# Substitutions in a minibinder against an LGFP repeat-containing protein

The target was an LGFP repeat-containing protein from *Amnibacterium flavum*.

Target sequence: MVSSTGIVQQFQGQTVFATSAGAVQLVDRGETGAAYSRVGAQTGVLGWPISAQSCGLRGNGCYQDFAGGSVHWSPTTGAHATSGAVRTLWGTTGWESGPLAYPKADAVTSGGVTTQEFQGGQIRVDAQGTATYLLR

Starting binder: NAGERIGAGAAALNEEEANVEMTGPMNIEDTKEFIRNLKKKLRKLERELKFERDPFKRLYLKNLIKAIKILIKFLKRQLKKLEEAAQ

Co-folded model of the target and the binder:
């Protein structure tokens, strides 16, 4: 369910997402908001935000959770969404605290293969849905 | 933890300039329920703000509370239009 009944209201610095059930979250319109928009915002792969942004991660990073994934930001990488098998595998490696660290680019899908670059390497999901990673 | 990040746009929350976007049509009963749920959330957040000491979290709560009040006002106007159209 990518979209539900609700209201999306933009303000100068933040966007408010409110569902009819009363879940309300803010998404900053800076780098995190831009990353969210690049993957389709509330109608895209991430769906609606489900948490506030949390900071204090390794290297002064932040993240925000959405129904279908998350957006992670750091001062050196900017903000990038992760979802699906890429995010699942990244989580098993320890998220930003693991050897891959933060995502540094958006996922790219070509010919049924999805790749995403991280500070410490790459995650690849092949056409059969098998996720692997390579450390550099 | 005080790790939440709040954008500078909090000062610009203005109901009249809002780019409000509803996702799908709502009947009278759905609109009433939406308002009730937002009022319930508003009361919870106002209680949280009473006891929150962290300036960063207080700002986040204040922005969220302000946004919800604007949404409730918007929904009340929509409800009035729906009720008038039903006559």
């Amino acid at each position: 369910m990518v979209s539900s009944t609700g209201i999306v209201q933009q303000f100068q610095g933040q966007t408010v997402f409110a569902t009819s059930a009363g879940a309300v979250q803010l998404v900053d319109r800076g780098e995190t908001g831009a990353a969210y928009s690049r993957v389709g915002a509330q109608t895209g792969v991430l769906g609606w935000p489900i948490s506030a942004q949390s900071c204090g991660l390794r290297g002064n990073g932040c993240y925000q959770d959405f129904a279908g994934g998350s957006v992670h930001w750091s001062p050196t990488t900017g903000a990038h969404a992760t979802s699906g098998a890429v995010r699942t595998l990244w989580g098993t490696t320890g998220w930003e605290s693991g050897p891959l660290a933060y995502p540094k680019a958006d996922a790219v899908t070509s010919g049924g293969v999805t790749t995403q670059e991280f500070q410490g390497g790459q995650i690849r999901v092949d056409a059969q849905g098998t996720a692997t990673y390579l450390l550099r | 933890n005080a790790g939440e990040r709040i954008g500078a746009g909090a000062a610009a929350l203005n109901e009249e300039e809002a780019n409000v976007e509803m996702t799908g049509p709502m009947n009278i009963e759905d609109t009433k329920e939406f308002i009730r749920n937002l009022k319930k959330k508003l009361r919870k957040l106002e209680r949280e703000l009473k006891f929150e000491r962290d300036p960063f979290k207080r700002l986040y709560l204040k922005n969220l509370i302000k946004a919800i009040k604007i949404l409730i006002k918007f929904l009340k106007r929509q409800l009035k239009k729906l009720e008038e159209a039903a006559q």

All structures and effects on binding described here were computed, not measured.

## T23V/K41Q

Relative to the starting design, T23V/K41Q was predicted to benefit binding. On the binder's strand, T23 had hydrogen-bonded to the backbone of target S4 and G6. Valine, similar in shape but lacking the hydroxyl, gave up those bonds while keeping the backbone pairing with G6 and the packing against target W48. A nonpolar side chain may suit that tryptophan better.

In the binder's first helix, K41 had grazed target G22 and V24, and Q41 grazed only G22. Binder Y60 also gained a hydrogen bond to the backbone of target L26. Neither substitution was tested alone, and both entered the template, the best design so far and the basis for the next mutant.

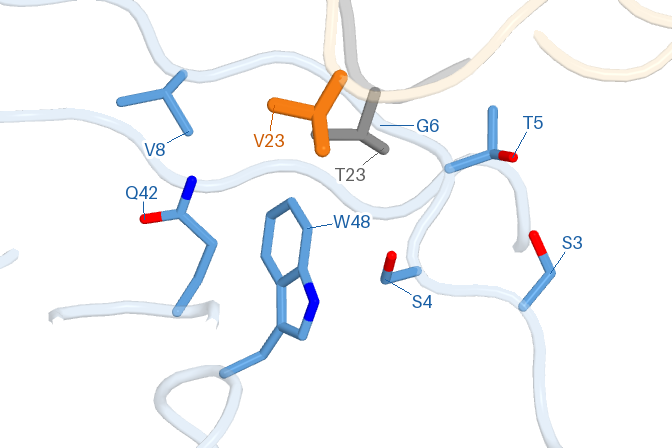
T23V near target S4, G6 and W48, with the old side chain in gray, the new one in orange and target residues in blue. Dashes in these pictures mark polar contacts in a single prediction; the discussion ignores those that don't recur across predictions.

## L13M/L38E

In the L13M/L38E mutant, the binder's predicted hold on the target was weaker than the template's. Methionine at loop position 13 rested against target F11, as leucine had. In the first helix, L38 had lightly touched target G22 and V24, whereas E38 packed against G22. Binder L71 also lost its contact with target Q9. A carboxylate may have been costly beside this uncharged patch, although the methionine could share the blame. The template was kept.

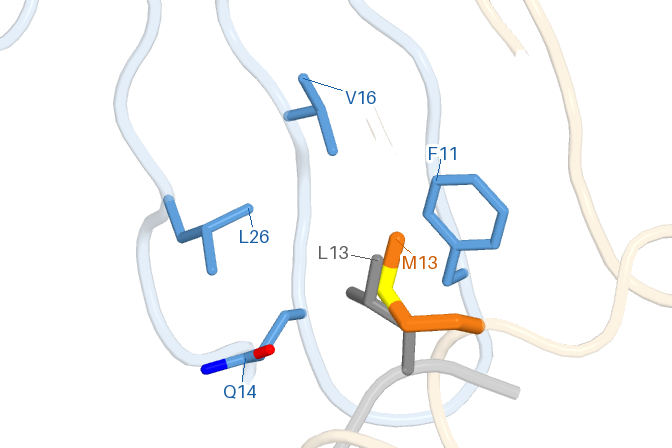
L13M with target F11, Q14, V16 and L26.

## A2F/N37M

I'd call A2F/N37M a predicted loser for binding, and it was set aside. Binder position 2 made no lasting target contact with either side chain. N37, in the first helix, had hydrogen-bonded to the backbone of target S20 and packed against A21, while methionine only brushed these residues and G22. Losing the amide and its hydrogen bond seemed the likelier cause.

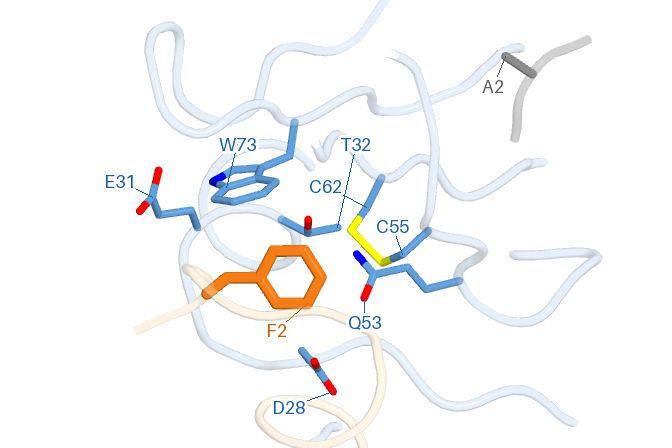
A2F, with the old binder laid onto the new pose, near target Q53, C55 and W73.

## V20I

V20I was expected to be neutral for binding relative to the template, which stayed as it was. Both residues packed against target Q9 from the binder's strand. Valine and isoleucine are both β-branched and well suited to strands, and the extra carbon apparently found nothing more to do.

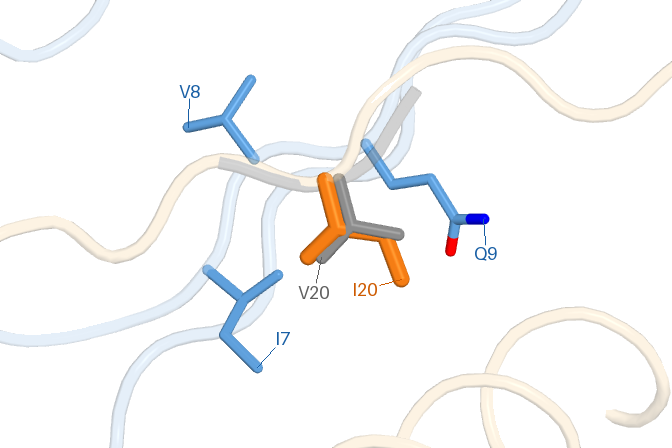
V20I beside target I7, V8 and Q9.

## A2V/A11V

With A2V/A11V, the modelled hold on the target was essentially unchanged. Both positions lay in the binder's long N-terminal loop. Position 2 still had no steady partner, while V11 just reached target Q14, where alanine had made no consistent contact. The backbone of binder G7 gained a hydrogen bond to target Q53, but these additions brought no clear advantage, and neither substitution was kept.

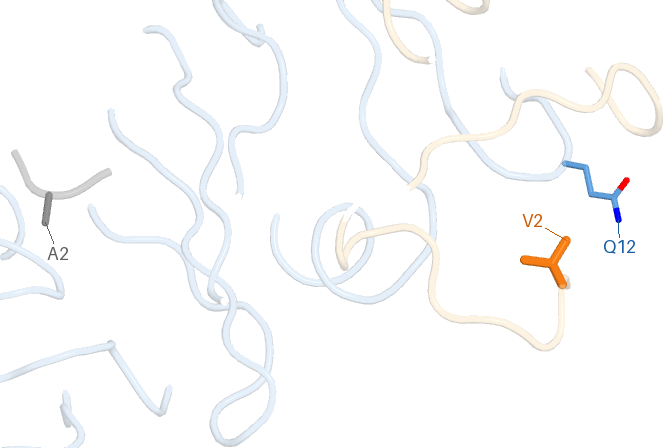
A2V and target Q12, with the old binder superimposed on the new pose.

## E17D/N63T

I'd call E17D/N63T neutral for predicted binding. In the binder's loop, E17 had lacked a steady contact, and D17 skimmed target Q10 and F11. In the second helix, N63 had grazed target Q14 and L26, and threonine packed more definitely against L26. However, binder Y60 lost its hydrogen bond to that leucine's backbone, and binder L64 lost its packing with target Q25. Gains and losses may have cancelled, and the template stood.

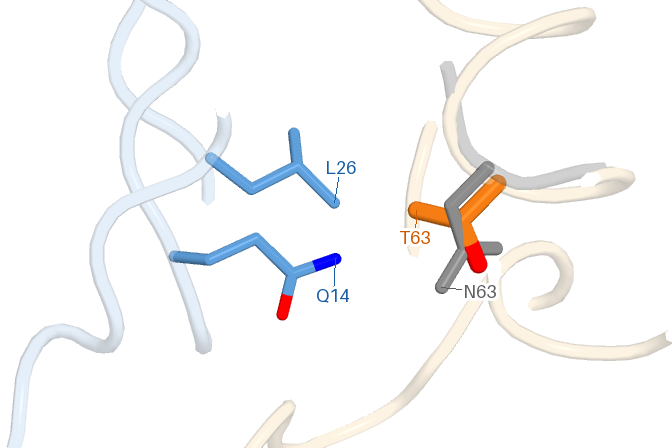
N63T alongside target Q14 and L26.

## F34N/Y60F

Compared with the template, F34N/Y60F was predicted to be severely detrimental to binding and was discarded. The mutant could not be placed reliably on the target, so only the old contacts offered clues.

F34, in the binder's first helix, had covered target G6, I7, A18, T19 and S20, a surface that a small, polar asparagine would struggle to span. Y60, in the second helix, had packed against target L26 and A52 and hydrogen-bonded to Q25 and the L26 backbone. Phenylalanine retains the ring but has no hydroxyl for such bonds. Either loss, or both, could have caused the drop.

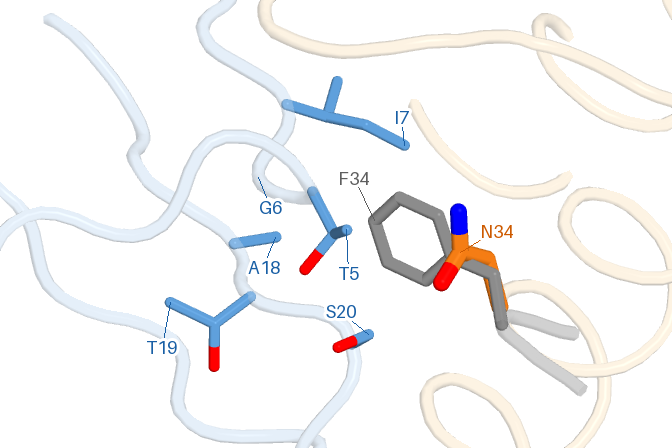
F34N among target G6, I7, A18, T19 and S20.

## A11R/N37T

In the A11R/N37T mutant, the computed grip on the target weakened, so the template was retained. Binder R11 made glancing contacts with target Q12, G13 and Q14, where alanine had no steady ones. Binder T37 lost asparagine's hydrogen bond to target S20 and its packing with A21, just as methionine had. Polarity alone thus seemed insufficient here, perhaps because threonine lacks the amide's reach, though an effect of the arginine could not be excluded.

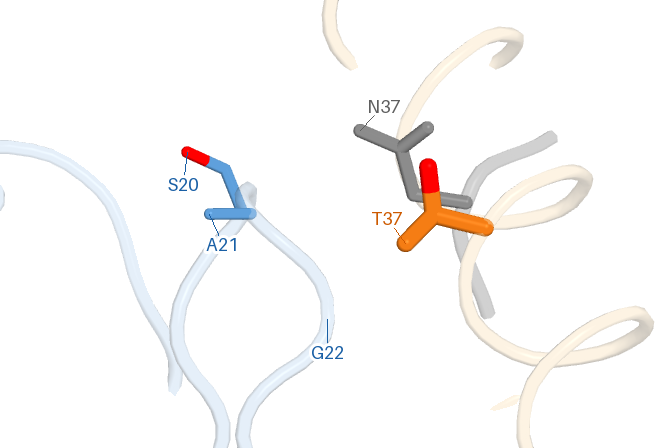
N37T next to target S20, A21 and G22.

## E4Y/E21L

I'd call E4Y/E21L a draw in predicted binding, and it was not carried forward. Binder E4 had no regular partner, Y4 brushed target C55, and neighboring binder R5 gained packing on that cysteine. On the binder's strand, L21 kept the hydrogen bond that E21 had made with target V8. That bond joined backbone to backbone, which probably explains why such a different side chain was tolerated.

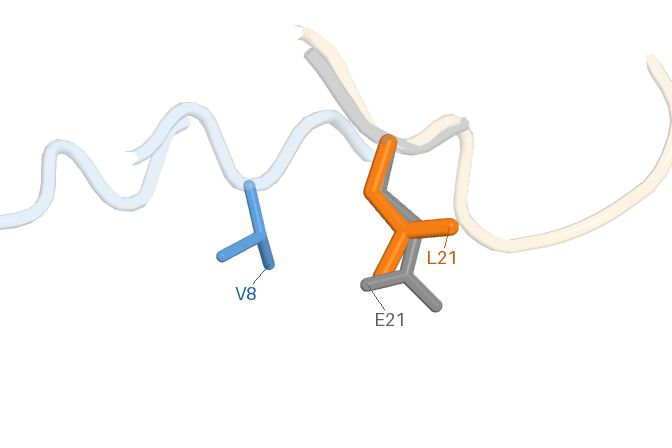
E21L opposite target V8.

## E4D/I6Y

E4D/I6Y was computed to be neutral for binding relative to the template. Shortening the acid at binder position 4 left it without a stable contact, and Y6 touched target Q53 and C55 as faintly as isoleucine had. The larger ring apparently found no snug site, and both substitutions were dropped.

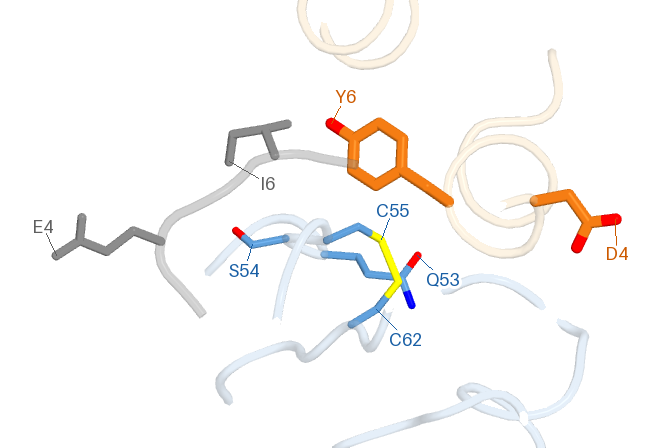
E4D/I6Y near target Q53, S54, C55 and C62, with the old binder laid onto the new pose.

## N37D/L64F

With N37D/L64F, the binder's predicted hold was far weaker, and no dependable bound arrangement emerged. Aspartate resembles asparagine in shape, but its charged side chain cannot donate a hydrogen bond, as binder N37 probably did to the backbone of target S20. In the binder's second helix, L64 had fitted against target V24, Q25 and L26, where a rigid phenyl ring may have been too bulky. The two effects could not be separated, and the template remained.

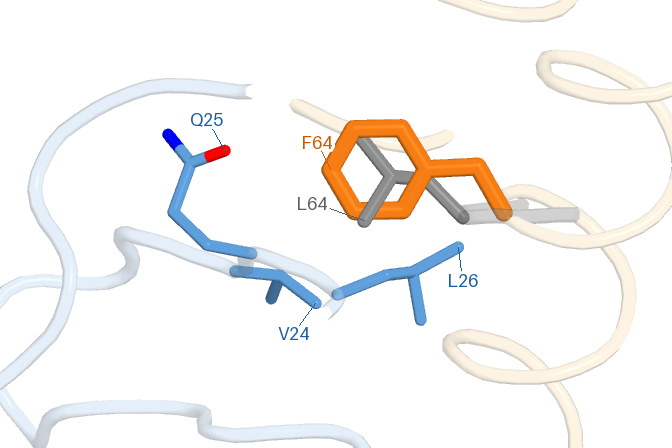
L64F with target V24, Q25 and L26.

## E15L/I70L

I'd call E15L/I70L neutral for modelled binding, and neither substitution was adopted. Binder E15 had only a marginal contact with target F11, which L15 did not maintain. In the second helix, L70 lay against that same phenylalanine, as I70 had, suggesting that the ring accepted either aliphatic shape.

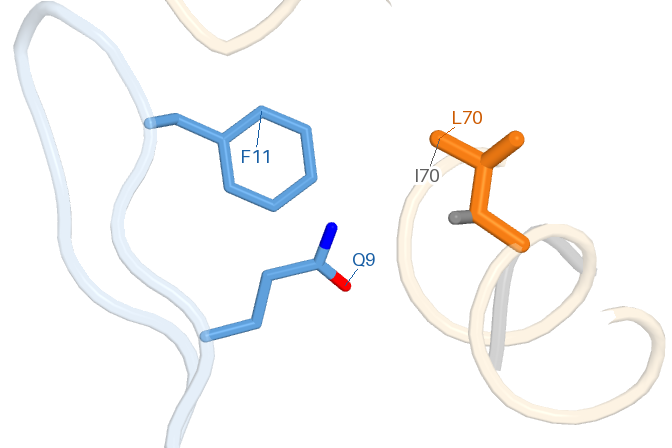
I70L beside target Q9 and F11.

## R5Q/L64D

Against the template, R5Q/L64D was predicted to harm binding greatly and was rejected. The mutant had no trustworthy pose from which to read contacts. Binder R5 had merely grazed target C55, whereas L64 had packed along target V24, Q25 and L26. Burying aspartate's charge against that largely nonpolar surface was the more plausible problem. Both replacements of L64 fared very poorly, though each came with a second substitution.

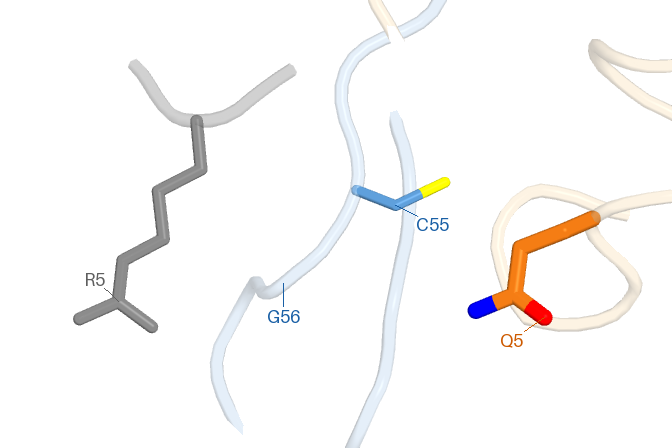
R5Q near target C55 and G56, with the mutant laid onto the earlier design's pose.

## A11L

In the A11L mutant, the predicted hold on the target was stronger. Alanine had made no steady contact from the binder's loop, but leucine packed against target Q14, and binder E4 gained a contact with target W73.

Because this substitution came alone, it could take the credit. Valine and arginine, each tried in a double mutant, had only brushed target Q14. Leucine may have combined enough reach with a nonpolar surface suited to glutamine's methylene groups. This mutant became the template.

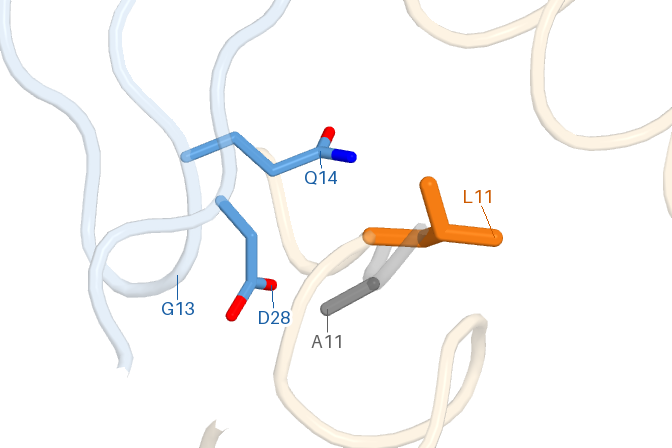
A11L with target G13, Q14 and D28.

## I6A/L71A

I'd call I6A/L71A a predicted winner for binding, and both substitutions joined the template. Trimming binder I6 removed its packing against target Q53. In the second helix, L71 had packed against target I7 and Q9, which alanine scarcely reached. Binder E4, M22 and F34 also lost contacts with target W73, I7 and A18, respectively.

The gain was a hydrogen bond from the backbone of binder A67 to target Q9. A smaller residue one helical turn away may have made room for that glutamine, but the contacts, mostly losses, did not fully explain the improvement.

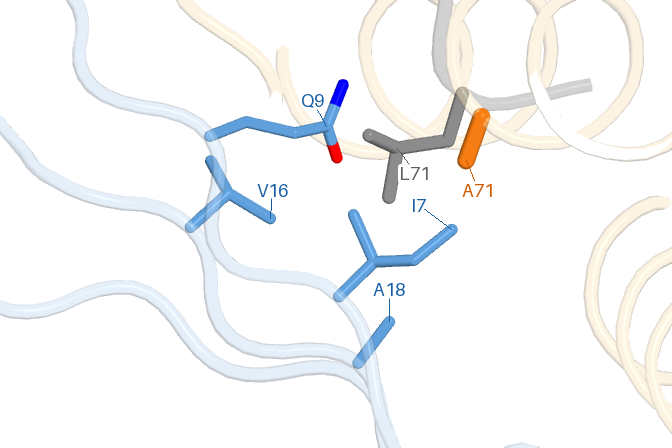
L71A facing target I7, Q9, V16 and A18.

## A6F/E21Q

Relative to the new template, A6F/E21Q was expected to make little difference to binding and was not kept. Unlike alanine, F6 in the binder's loop packed against target C62 and W73, but binder R5 lost its contact with target C55, possibly offsetting the gain. Binder Q21 preserved the backbone pairing with target V8, as leucine had earlier.

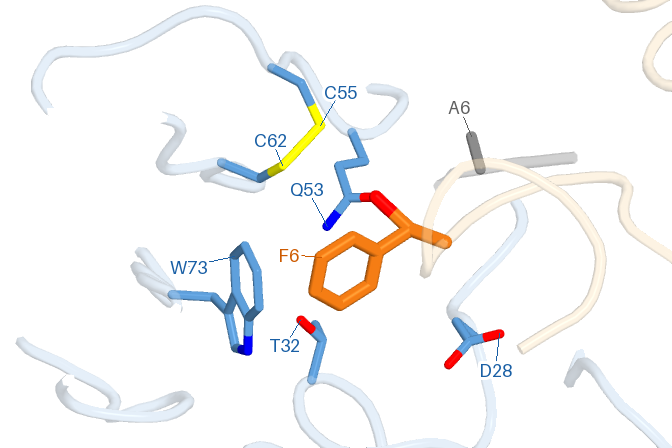
A6F near target C55, C62 and W73, with the old binder superimposed on the new pose.

## E21W/L38Y

In the E21W/L38Y mutant, the computed hold was much weaker, with no reliable placement on the target. Binder E21 had paired with target V8 through its backbone, and binder L38 had lightly touched target A18, G22 and V24. Tyrosine may have crowded that patch, since a light contact need not mean spare room. Position 21 had tolerated leucine and glutamine, but the larger tryptophan could also have disturbed the strand. The template was unchanged.

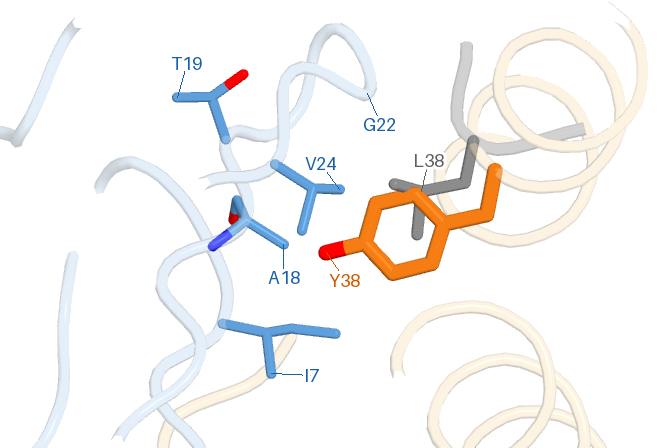
L38Y among target I7, A18, G22 and V24.

## R5M

I'd call R5M neutral for predicted binding, so the template kept its arginine. Binder R5 had lain against target Q53, C55 and C62. Methionine settled on target A52 instead, while binder A6 picked up the contact with C55. This end of the loop seemed able to exchange partners at little cost, and its positive charge at position 5 appeared dispensable.

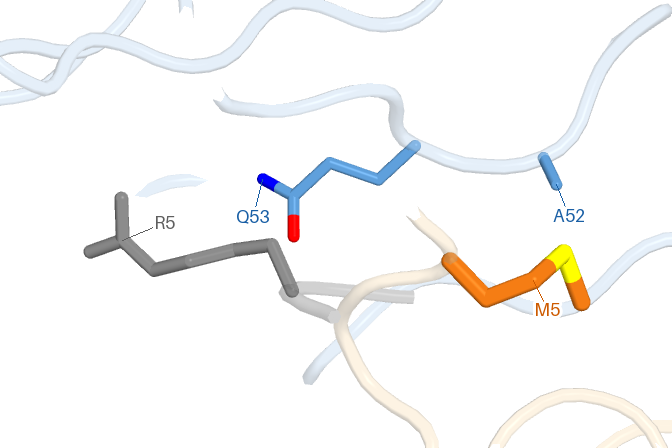
R5M beside target A52 and Q53, with the old binder laid onto the new pose.

## A12E/M22L

A12E/M22L was predicted to improve binding over the template, and both substitutions were carried forward. Binder position 12 had no steady target contact before or after. On the binder's strand, M22 had grazed target G6, and L22 grazed both G6 and I7, while binder R5 lost its packing with target C55. These small shifts did not explain the gain or show which substitution produced it.

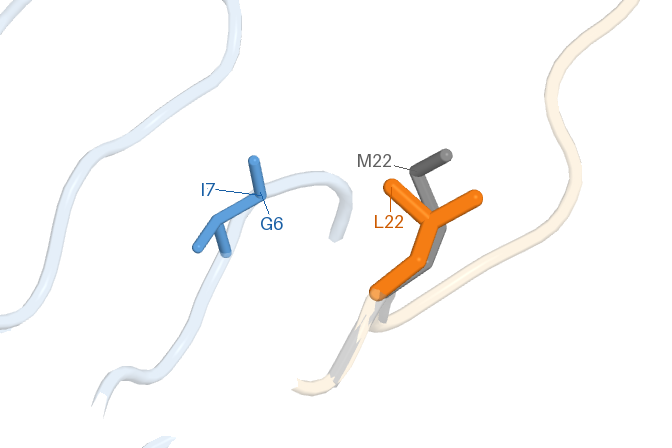
M22L next to target G6 and I7.

## I6A/A11L/A12E/M22L/T23V/K41Q/L71A

The best design overall combined these substitutions. It was predicted to bind far better than the starting design, and its interface was modelled with confidence.

Final binder: NAGERAGAGALELNEEEANVELVGPMNIEDTKEFIRNLKKQLRKLERELKFERDPFKRLYLKNLIKAIKIAIKFLKRQLKKLEEAAQ

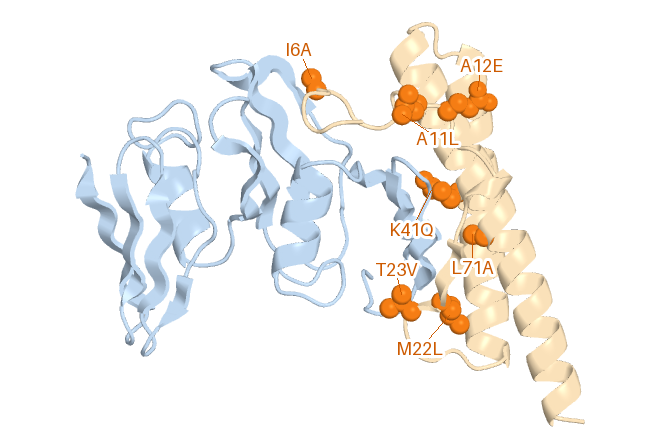
The final complex, with the target in pale blue, the binder in pale orange and side chains that differ from the start as orange spheres.

## What this target wants from a binder

The predictions favored a short binder strand paired with the target's backbone, with N19, E21 and V23 bonded to target Q10, V8 and G6, respectively. Position 20 accepted valine or isoleucine, and position 21 accepted glutamate, leucine or glutamine. Valine at 23, against target W48, belonged to an improved pair.

On the binder's helices, the favored side chains were an aromatic F34 over the target's I7 and A18 patch, an N37 amide bonding to the backbone of target S20, and Y60 bonding to target Q25. Aliphatic L64 and I68 met target V24, while binder F74 and L75 covered target I7. Isoleucine or leucine at 70 suited target F11. A small residue at 71 may help the backbone of binder A67 meet target Q9.

In the binder's loop, the predictions favored leucine at 11, the only improvement isolated by a single substitution. In the final model its backbone bonded to target Q14, while binder L13 packed against target F11 and Q14. Adding aromatic bulk at binder positions 2, 4 or 6 never accompanied a gain.

The predictions argued against replacing binder N37, putting an acid or an aromatic ring at 38 or 64, and removing the F34 ring together with the Y60 hydroxyl. These warnings all came from double mutants, so the blame on any one position remains an inference.